Client: How does a nanobody grip a site that mixes exposed strand backbone, hydrophobic side chains and charged groups, each needing a different partner? My target is a bacterial glutathione S-transferase.

The target sequence is: MRTIYKICPDSAWRQAERDGVFRGSADDVRDGFIHFSTATQVEGTARKHFVGQTGLLLIAIDADGLGEALRWEISRGGEPFPHLYGELDLRHVTAVLDMPARADGYHDIPELAP

The starting nanobody is: EVQLVESGGGLVKPGGSLRLSCAASGFTFSESGMAWFRQAPGKEREFVSAISASGTTAYADSVKGRFTISRDNAKNSLYLQMNSLRAEDTAVYYCAARFLPHPSNSIRLYDVWGQGTLVTVSS

This is the structural model for those sequences.
């Protein structure tokens, strides 16, 4: 099993749980695909895009279940990032983790499965 | 009516063992992520262990290697085997359920809570 991650505000994720599907953040909708991170990319994403934000969750997803809609495309720093062209069916979610903000505005990243 | 009822708590000496049980009713247990949390006197409730509907487990660092979570879907029951108990494990232990298959270490994401069972580790 290969795990990929989404950083998501609590309220947006709770709405996705009610819907049974996550349709993406505003940025995801604008770009036409859902942005994910690998275990090693999560901290960089948090530092670049989420500094100072509280109430964040880290959503673990089984990448193997997503099929051809999941594409690995070059993005920041010249490395590939997982992008899902479509909506995320919550049956592929394997865990939902807290990602608490620290006093310095960065986040405590839990131990992540590769 | 949706219920979780914990049992198996008690007084045990350091180094001893206990097995906690949680009986579930009123929801589809086999499709729910389940967890144990605990609350020591004067402290906030904290994550102990979780298990997904499919059986994938997670543990807080403080209990890893000593505690084992398991589930029996035929009996609608969740278990926590607690070995090598320490005074710091003294707490009220709570069973919690999500109405979704994936668990969480976040207390605020759980839909149903039991009333707790007291574990005291003391010489």
């Amino acid at each position: 099993m290969r795990t990929i991650y989404k950083i998501c505000p609590d309220s947006a994720w709770r709405q996705a749980e009610r819907d049974g599907v996550f349709r993406g953040s505003a940025d995801d909708v604008r770009d036409g695909f859902i942005h994910f991170s690998t275990a090693t990319q999560v901290e960089g994403t948090a530092r670049k895009h989420f500094v100072g934000q509280t109430g964040l969750l880290l959503i673990a997803i089984d990448a193997d279940g997503l099929g051809e809609a999941l594409r690995w495309e070059i993005s920041r720093g010249g490395e590939p990032f997982p992008h899902l062209y479509g909506e995320l069916d919550l049956r592929h979610v394997t865990a939902v983790l807290d990602m608490p903000a620290r006093a310095d505005g960065y986040h405590d990243i839990p131990e992540l499965a590769p | 009516e949706v219920q979780l009822v914990e049992s198996g708590g008690g007084l045990v000496k350091p180094g001893g063992s206990l097995r906690l049980s949680c009986a579930a009713s009123g929801f589809t247990f086999s499709e729910s992520g389940m967890a144990w949390f605990r609350q020591a006197p004067g402290k906030e409730r904290e994550f102990v262990s979780a298990i997904s509907a499919s059986g994938t487990t997670a543990y807080a660092d403080s209990v890893k290697g000593r505690f084992t979570i398991s589930r029996d879907n035929a009996k609608n029951s969740l278990y926590l085997q607690m070995n090598s108990l320490r005074a710091e494990d003294t707490a009220v232990y709570y069973c919690a359920a999500r109405f979704l298959p994936h668990p969480s270490n976040s207390i605020r994401l759980y839909d149903v809570w039991g009333q707790g069972t007291l574990v005291t580790v003391s010489s």

Consultant: Every structure and outcome here is a computed prediction, untested by experiment. Numbering is sequential along each chain, with no antibody scheme.

The binder starts with its CDR3 loop lying along target residues Val93 to Asp98. Binder Arg98 forms a salt bridge with target Glu17, and binder Arg108 does so with target Asp10 and Asp98. Each round changes the binder and is judged against the working design, the best so far.

Client: Tell me what lysine in place of both Ser106 and Arg108 does to affinity.

Consultant: Lowers it, in the prediction. Ser106 hydrogen-bonds to target Asp98, beside Arg108's salt bridges, but the variant cannot be placed reliably. Extra positive charge seems insufficient for this acidic patch, though neither change can be blamed alone.

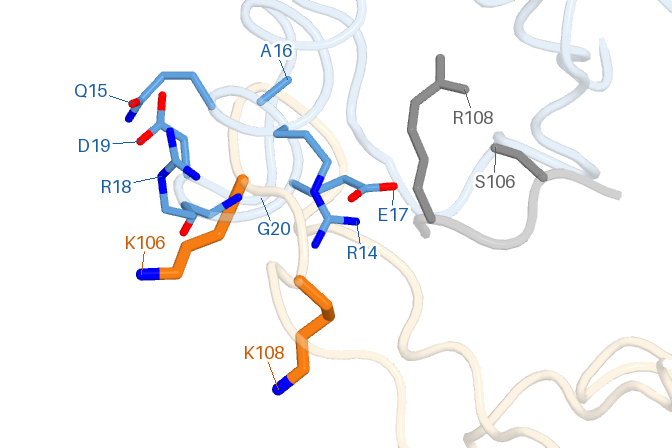
Lysine in place of Ser106 and Arg108, laid onto the earlier pose near target Arg14 to Gly20, with old side chains gray, new ones orange and target residues blue. Here and below, any dashes link polar atoms that lie close in one sampled model; only those that persist from model to model count as bonds in the text.

Client: Weaker or stronger: the binder with isoleucine in place of Pro103?

Consultant: Much stronger, as modelled. Isoleucine keeps proline's backbone hydrogen bond with target Val96 and adds packing against target Ala95. Its branched side chain favors an extended backbone, which probably suits pairing with a strand. Elsewhere, binder Asp111 gains a salt bridge with target Arg14, while target Glu111 loses both its bridge to binder Lys64 and its unfavorable closeness to binder Asp61. Ile103 joins the working design.

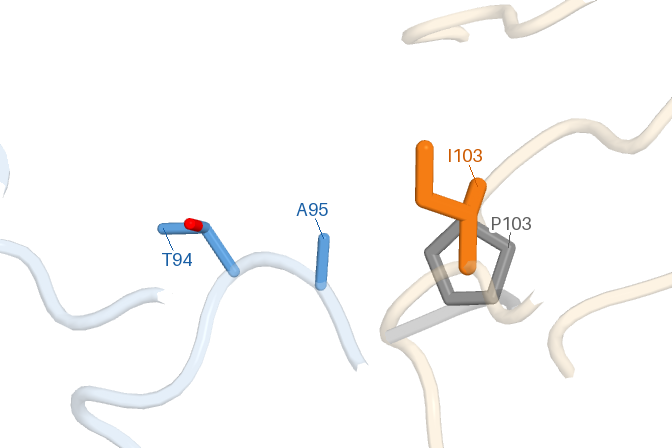
Isoleucine in place of Pro103, beside target Thr94 and Ala95.

Client: Is binding lost with serine in place of Ile103 and arginine in place of Asn105?

Consultant: Yes, predicted binding declines sharply. Ile103 rests on target Ala95, while Asn105 lies against target Leu97 and bonds to the neighboring backbone. The variant has no dependable pose, so disrupted strand pairing is only an inference.

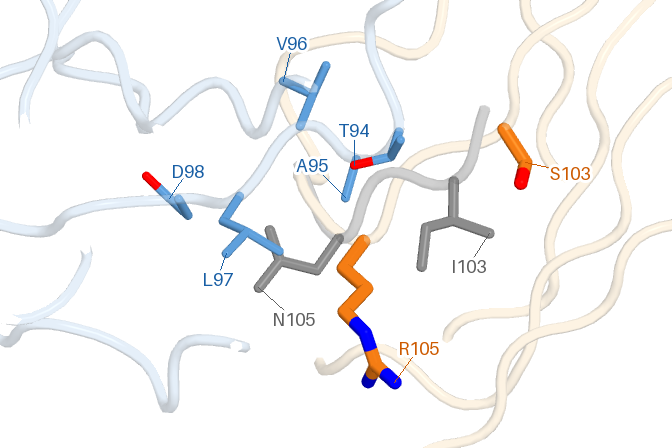
Serine in place of Ile103 and arginine in place of Asn105, along target Thr94 to Asp98.

Client: Describe how predicted affinity responds to methionine in place of Arg108.

Consultant: It holds about steady. Methionine still presses against target Asp10 but gives up the salt bridges, and binder His102 leaves target Val96. This suggests the charge at 108 is dispensable if a flexible chain fills the space. The working design keeps arginine.

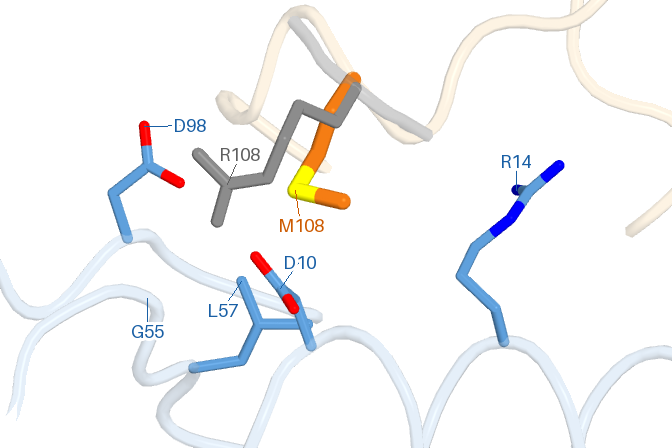
Methionine in place of Arg108, near target Asp10, Arg14 and Asp98.

Client: Could you estimate whether methionine in place of Ser106 strengthens, weakens or preserves binding?

Consultant: Weakens it greatly, by this estimate. Serine's hydrogen bond to target Asp98 gives way to packing across target Leu57 and Val96 to Asp98. Despite some new bonds elsewhere, binder Arg108 loses its bridge to that aspartate and approaches the like-charged target Arg14, which loses binder Asp111. The larger side chain probably displaces the loop and leaves the aspartate short of polar partners.

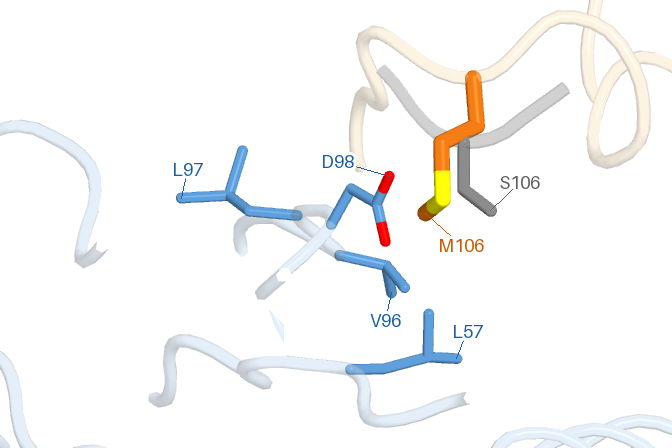
Methionine in place of Ser106, with target Leu57 and Val96 to Asp98.

Client: What do valine in place of Asn105 and histidine in place of Arg108 do to affinity?

Consultant: They lower it substantially, as computed. Valine lacks asparagine's hydrogen-bonding amide, and histidine is shorter than arginine and mostly neutral. Either could disturb the contacts around target Asp98, but no trustworthy arrangement emerges to show how.

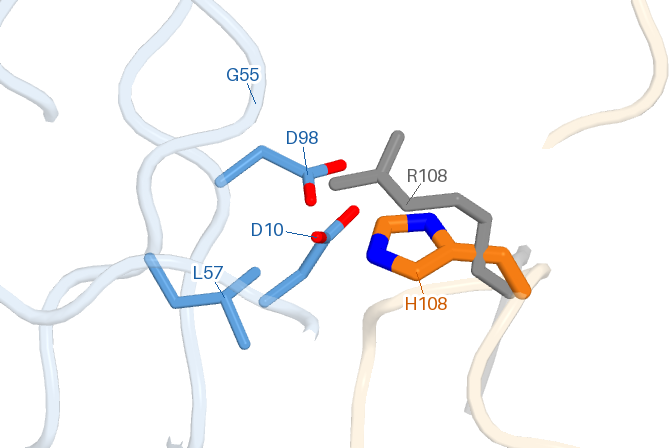
Histidine in place of Arg108, near target Asp10, Leu57 and Asp98.

Client: Weaker or stronger with tyrosine in place of Arg108?

Consultant: Far weaker, by prediction. Arginine reaches target Asp10 and Asp98, whereas this variant's placement is uncertain. Since neutral methionine is tolerated, the rigid, bulky ring is a likelier cause than the missing charge.

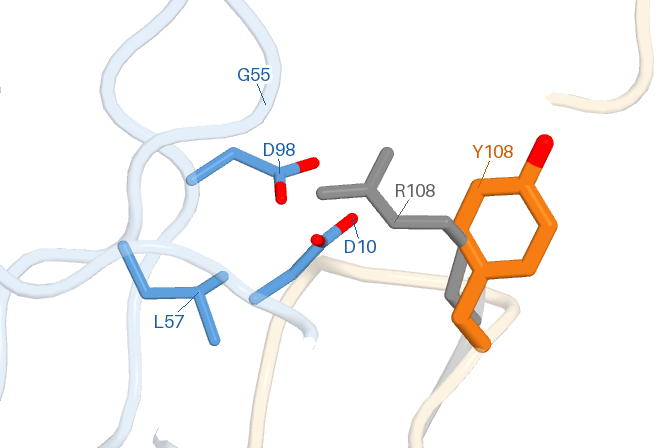
Tyrosine in place of Arg108, laid onto the earlier pose near target Asp10, Leu57 and Asp98.

Client: Is binding lost with leucine in place of Ala58?

Consultant: No, predicted binding improves. This CDR2 alanine has no steady contact, and leucine only grazes target Leu97. Meanwhile, binder His102 trades contact with target Val96 for a hydrogen bond to the backbone of target Leu90. These small shifts don't fully explain the gain. Leu58 is carried forward.

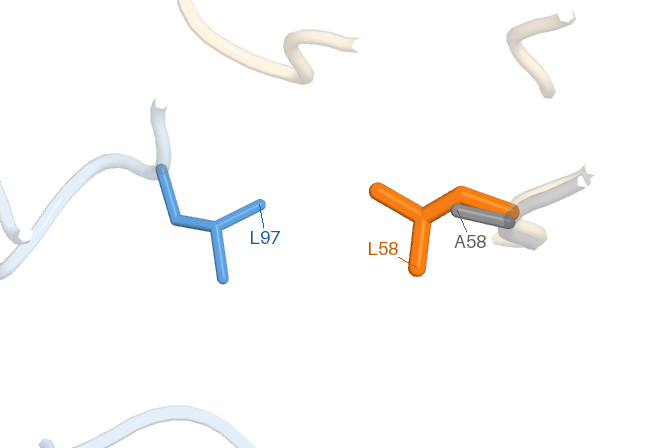
Leucine in place of Ala58, beside target Leu97.

Client: Describe the effect of valine in place of His102 and phenylalanine in place of Tyr110.

Consultant: Predicted affinity rises. Valine gives up the bond to target Leu90 but extends the packing from target Val93 to Thr94 and Ala95. Binder position 110 has no steady contact before or after. A closer fit to the strand is plausible, but this round cannot separate the changes. Both enter the working design.

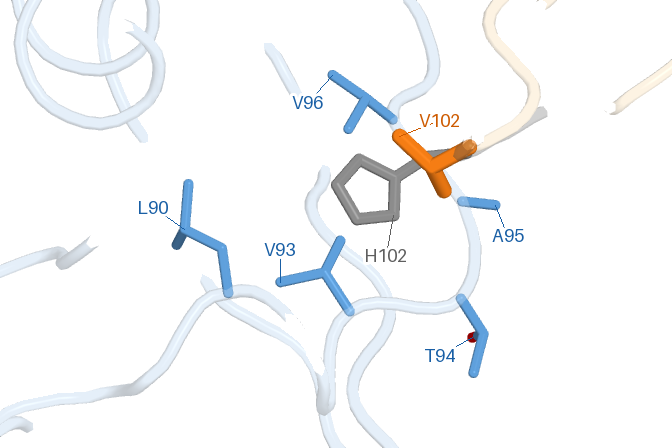
Valine in place of His102, with target Leu90 and Val93 to Val96.

Client: What is your best estimate for serine in place of Ile103 with glutamate in place of Ser104?

Consultant: Binding is expected to weaken greatly. The pair removes the side chain covering target Ala95 and the small hydroxyl that bonds to the backbone of target Val96. With no credible pose for the variant, I cannot divide the blame.

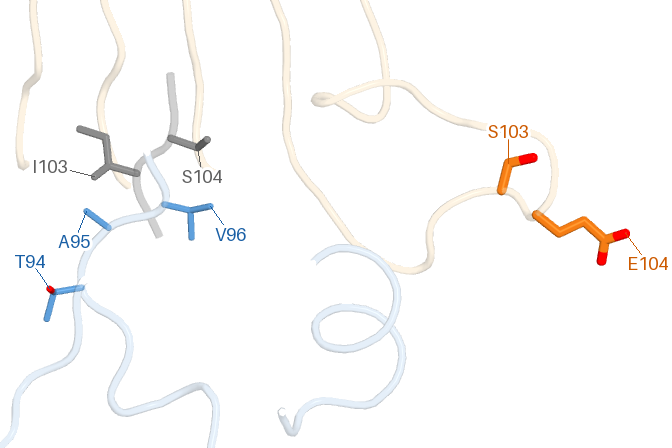
Serine in place of Ile103 and glutamate in place of Ser104, laid onto the earlier pose along target Thr94 to Val96.

Client: Tell me what serine in place of the binder's Arg98 does to affinity.

Consultant: Lowers it steeply, in the prediction. The salt bridge with target Glu17 disappears, and serine finds no steady partner. Binder Val102 also leaves target Ala95, and binder Leu109 leaves target Arg14, although that arginine picks up a bridge to binder Asp111. I infer that Arg98 helps anchor the whole loop.

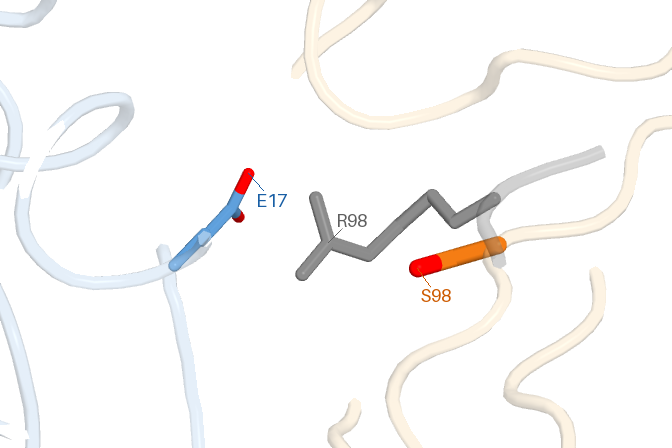
Serine in place of Arg98, near target Glu17.

Client: Weaker or stronger with histidine in place of Arg98 and arginine in place of Ser106?

Consultant: Much weaker, as modelled. The original residues engage target Glu17 and Asp98 respectively, and the variant settles into no reliable position. Histidine may be too short and arginine too large, consistent with the earlier single changes at these positions.

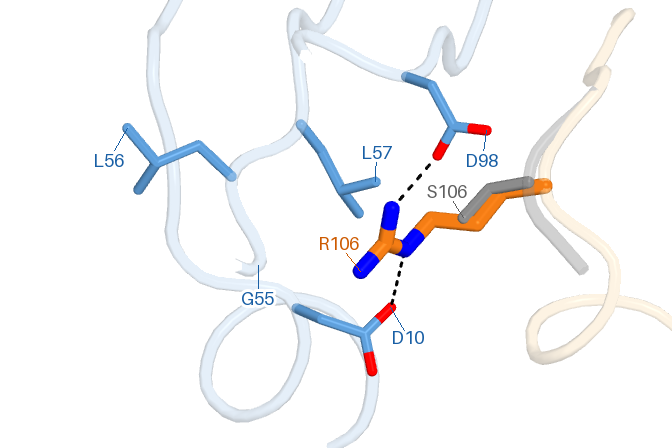
Arginine in place of Ser106, near target Asp10, Leu57 and Asp98.

Client: Is binding lost with phenylalanine in place of Ser104?

Consultant: Yes, computed binding declines greatly. The ring lies against target Trp13 and Val96 but cannot make serine's hydrogen bond to the Val96 backbone. Binder Val102 slips off target Val93, binder Leu109 shifts from target Val96 to Trp13, and binder Arg98 nears the positive target Arg14. The new packing apparently cannot repay those disruptions.

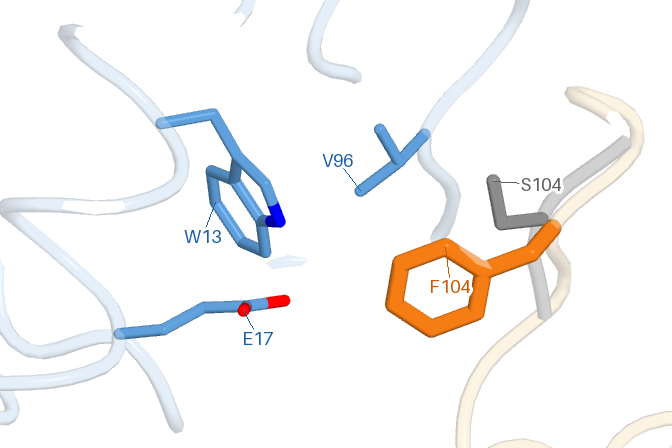
Phenylalanine in place of Ser104, with target Trp13, Glu17 and Val96.

Client: Describe what follows from alanine in place of Ser54 and threonine in place of Ser104.

Consultant: Predicted affinity holds roughly steady. Threonine also has a hydroxyl, and it retains both the hydrogen bond and the packing at target Val96. Binder position 54, in CDR2, has no lasting contact either way. Neither change is kept.

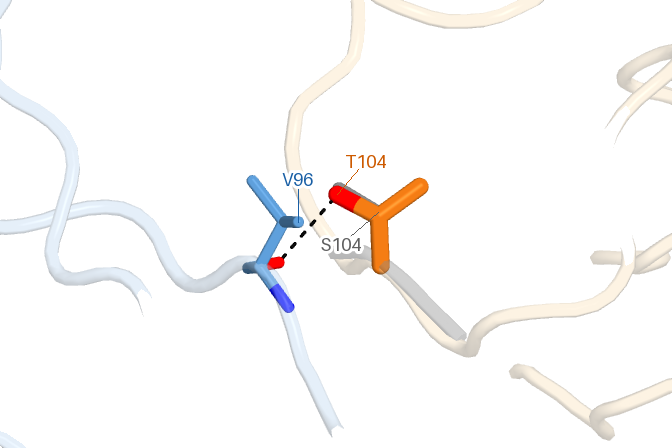
Threonine in place of Ser104, beside target Val96.

Client: Would you estimate that isoleucine in place of Thr56, again with threonine in place of Ser104, strengthens, weakens or preserves binding?

Consultant: Preserves it, by this estimate. Thr104 again matches serine's contacts with target Val96, and neither residue at binder position 56 steadily engages the target. The working design stands.

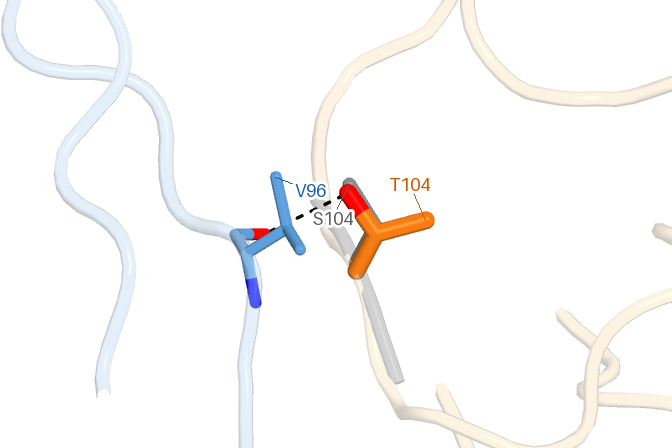
Threonine in place of Ser104, with target Val96 alongside.

Client: Tell me what serine in place of Asn105 and isoleucine in place of Leu109 do to affinity.

Consultant: They lower predicted affinity sharply. Serine still bonds to the backbone of target Asp98 and adds a backbone bond with target Val96, but loses asparagine's packing against target Leu97. Isoleucine, like leucine, touches target Arg14 and Val96, while binder Asp61 nears the like-charged target Glu111. Lost packing may contribute, but the contacts don't clearly explain so large a fall, and neither change is isolated.

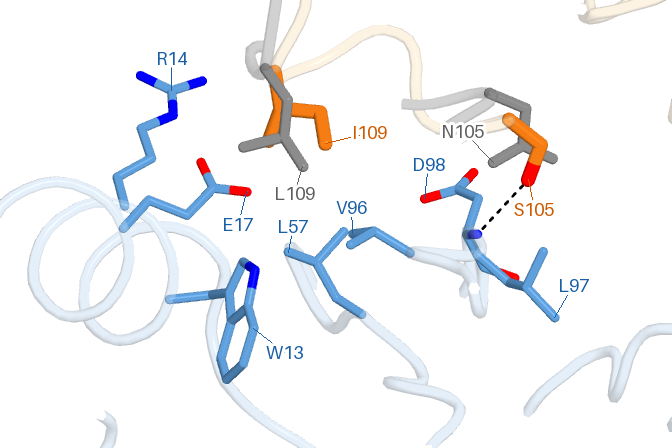
Serine in place of Asn105 and isoleucine in place of Leu109, with target Arg14 and Val96 to Asp98.

Client: Which design comes out best overall?

Consultant: The one with leucine in place of Ala58, valine in place of His102, isoleucine in place of Pro103 and phenylalanine in place of Tyr110. It is predicted to bind far better than the start, with a confidently modelled interface.

Its sequence is: EVQLVESGGGLVKPGGSLRLSCAASGFTFSESGMAWFRQAPGKEREFVSAISASGTTLYADSVKGRFTISRDNAKNSLYLQMNSLRAEDTAVYYCAARFLPVISNSIRLFDVWGQGTLVTVSS

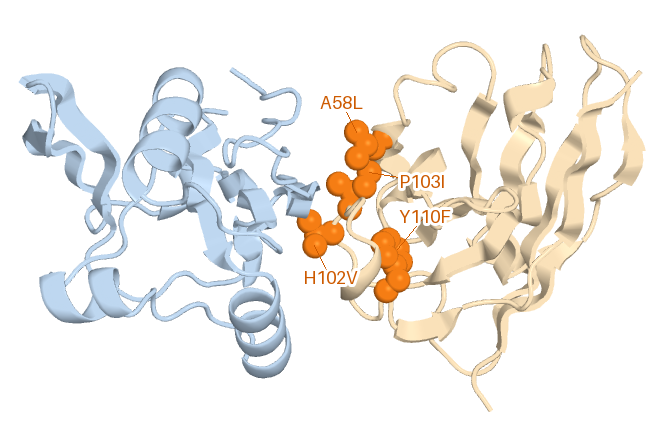
The whole final complex, with the target pale blue, the binder pale orange and side chains that differ from the start as orange spheres.

Client: What does this target want from a binder?

Consultant: The predictions favor a CDR3 that follows target Val93 to Asp98, combining backbone hydrogen bonds with close packing. On the binder, that means branched, hydrophobic Ile103, a small hydroxyl from serine or threonine at 104, and Ser106 facing target Asp98. The long, positive Arg98 should reach target Glu17, and leucine is preferred to alanine at binder position 58. Binder Val102, Asn105 and Leu109 supply further packing, though their support comes only from paired changes. Binder position 108 accepts a long, flexible arginine or methionine.

The predictions disfavor bulk at 104 or 106, a ring at 108 and a short residue at 98. Extra packing here appears worthwhile when it leaves the loop's hydrogen bonds to the target strand intact.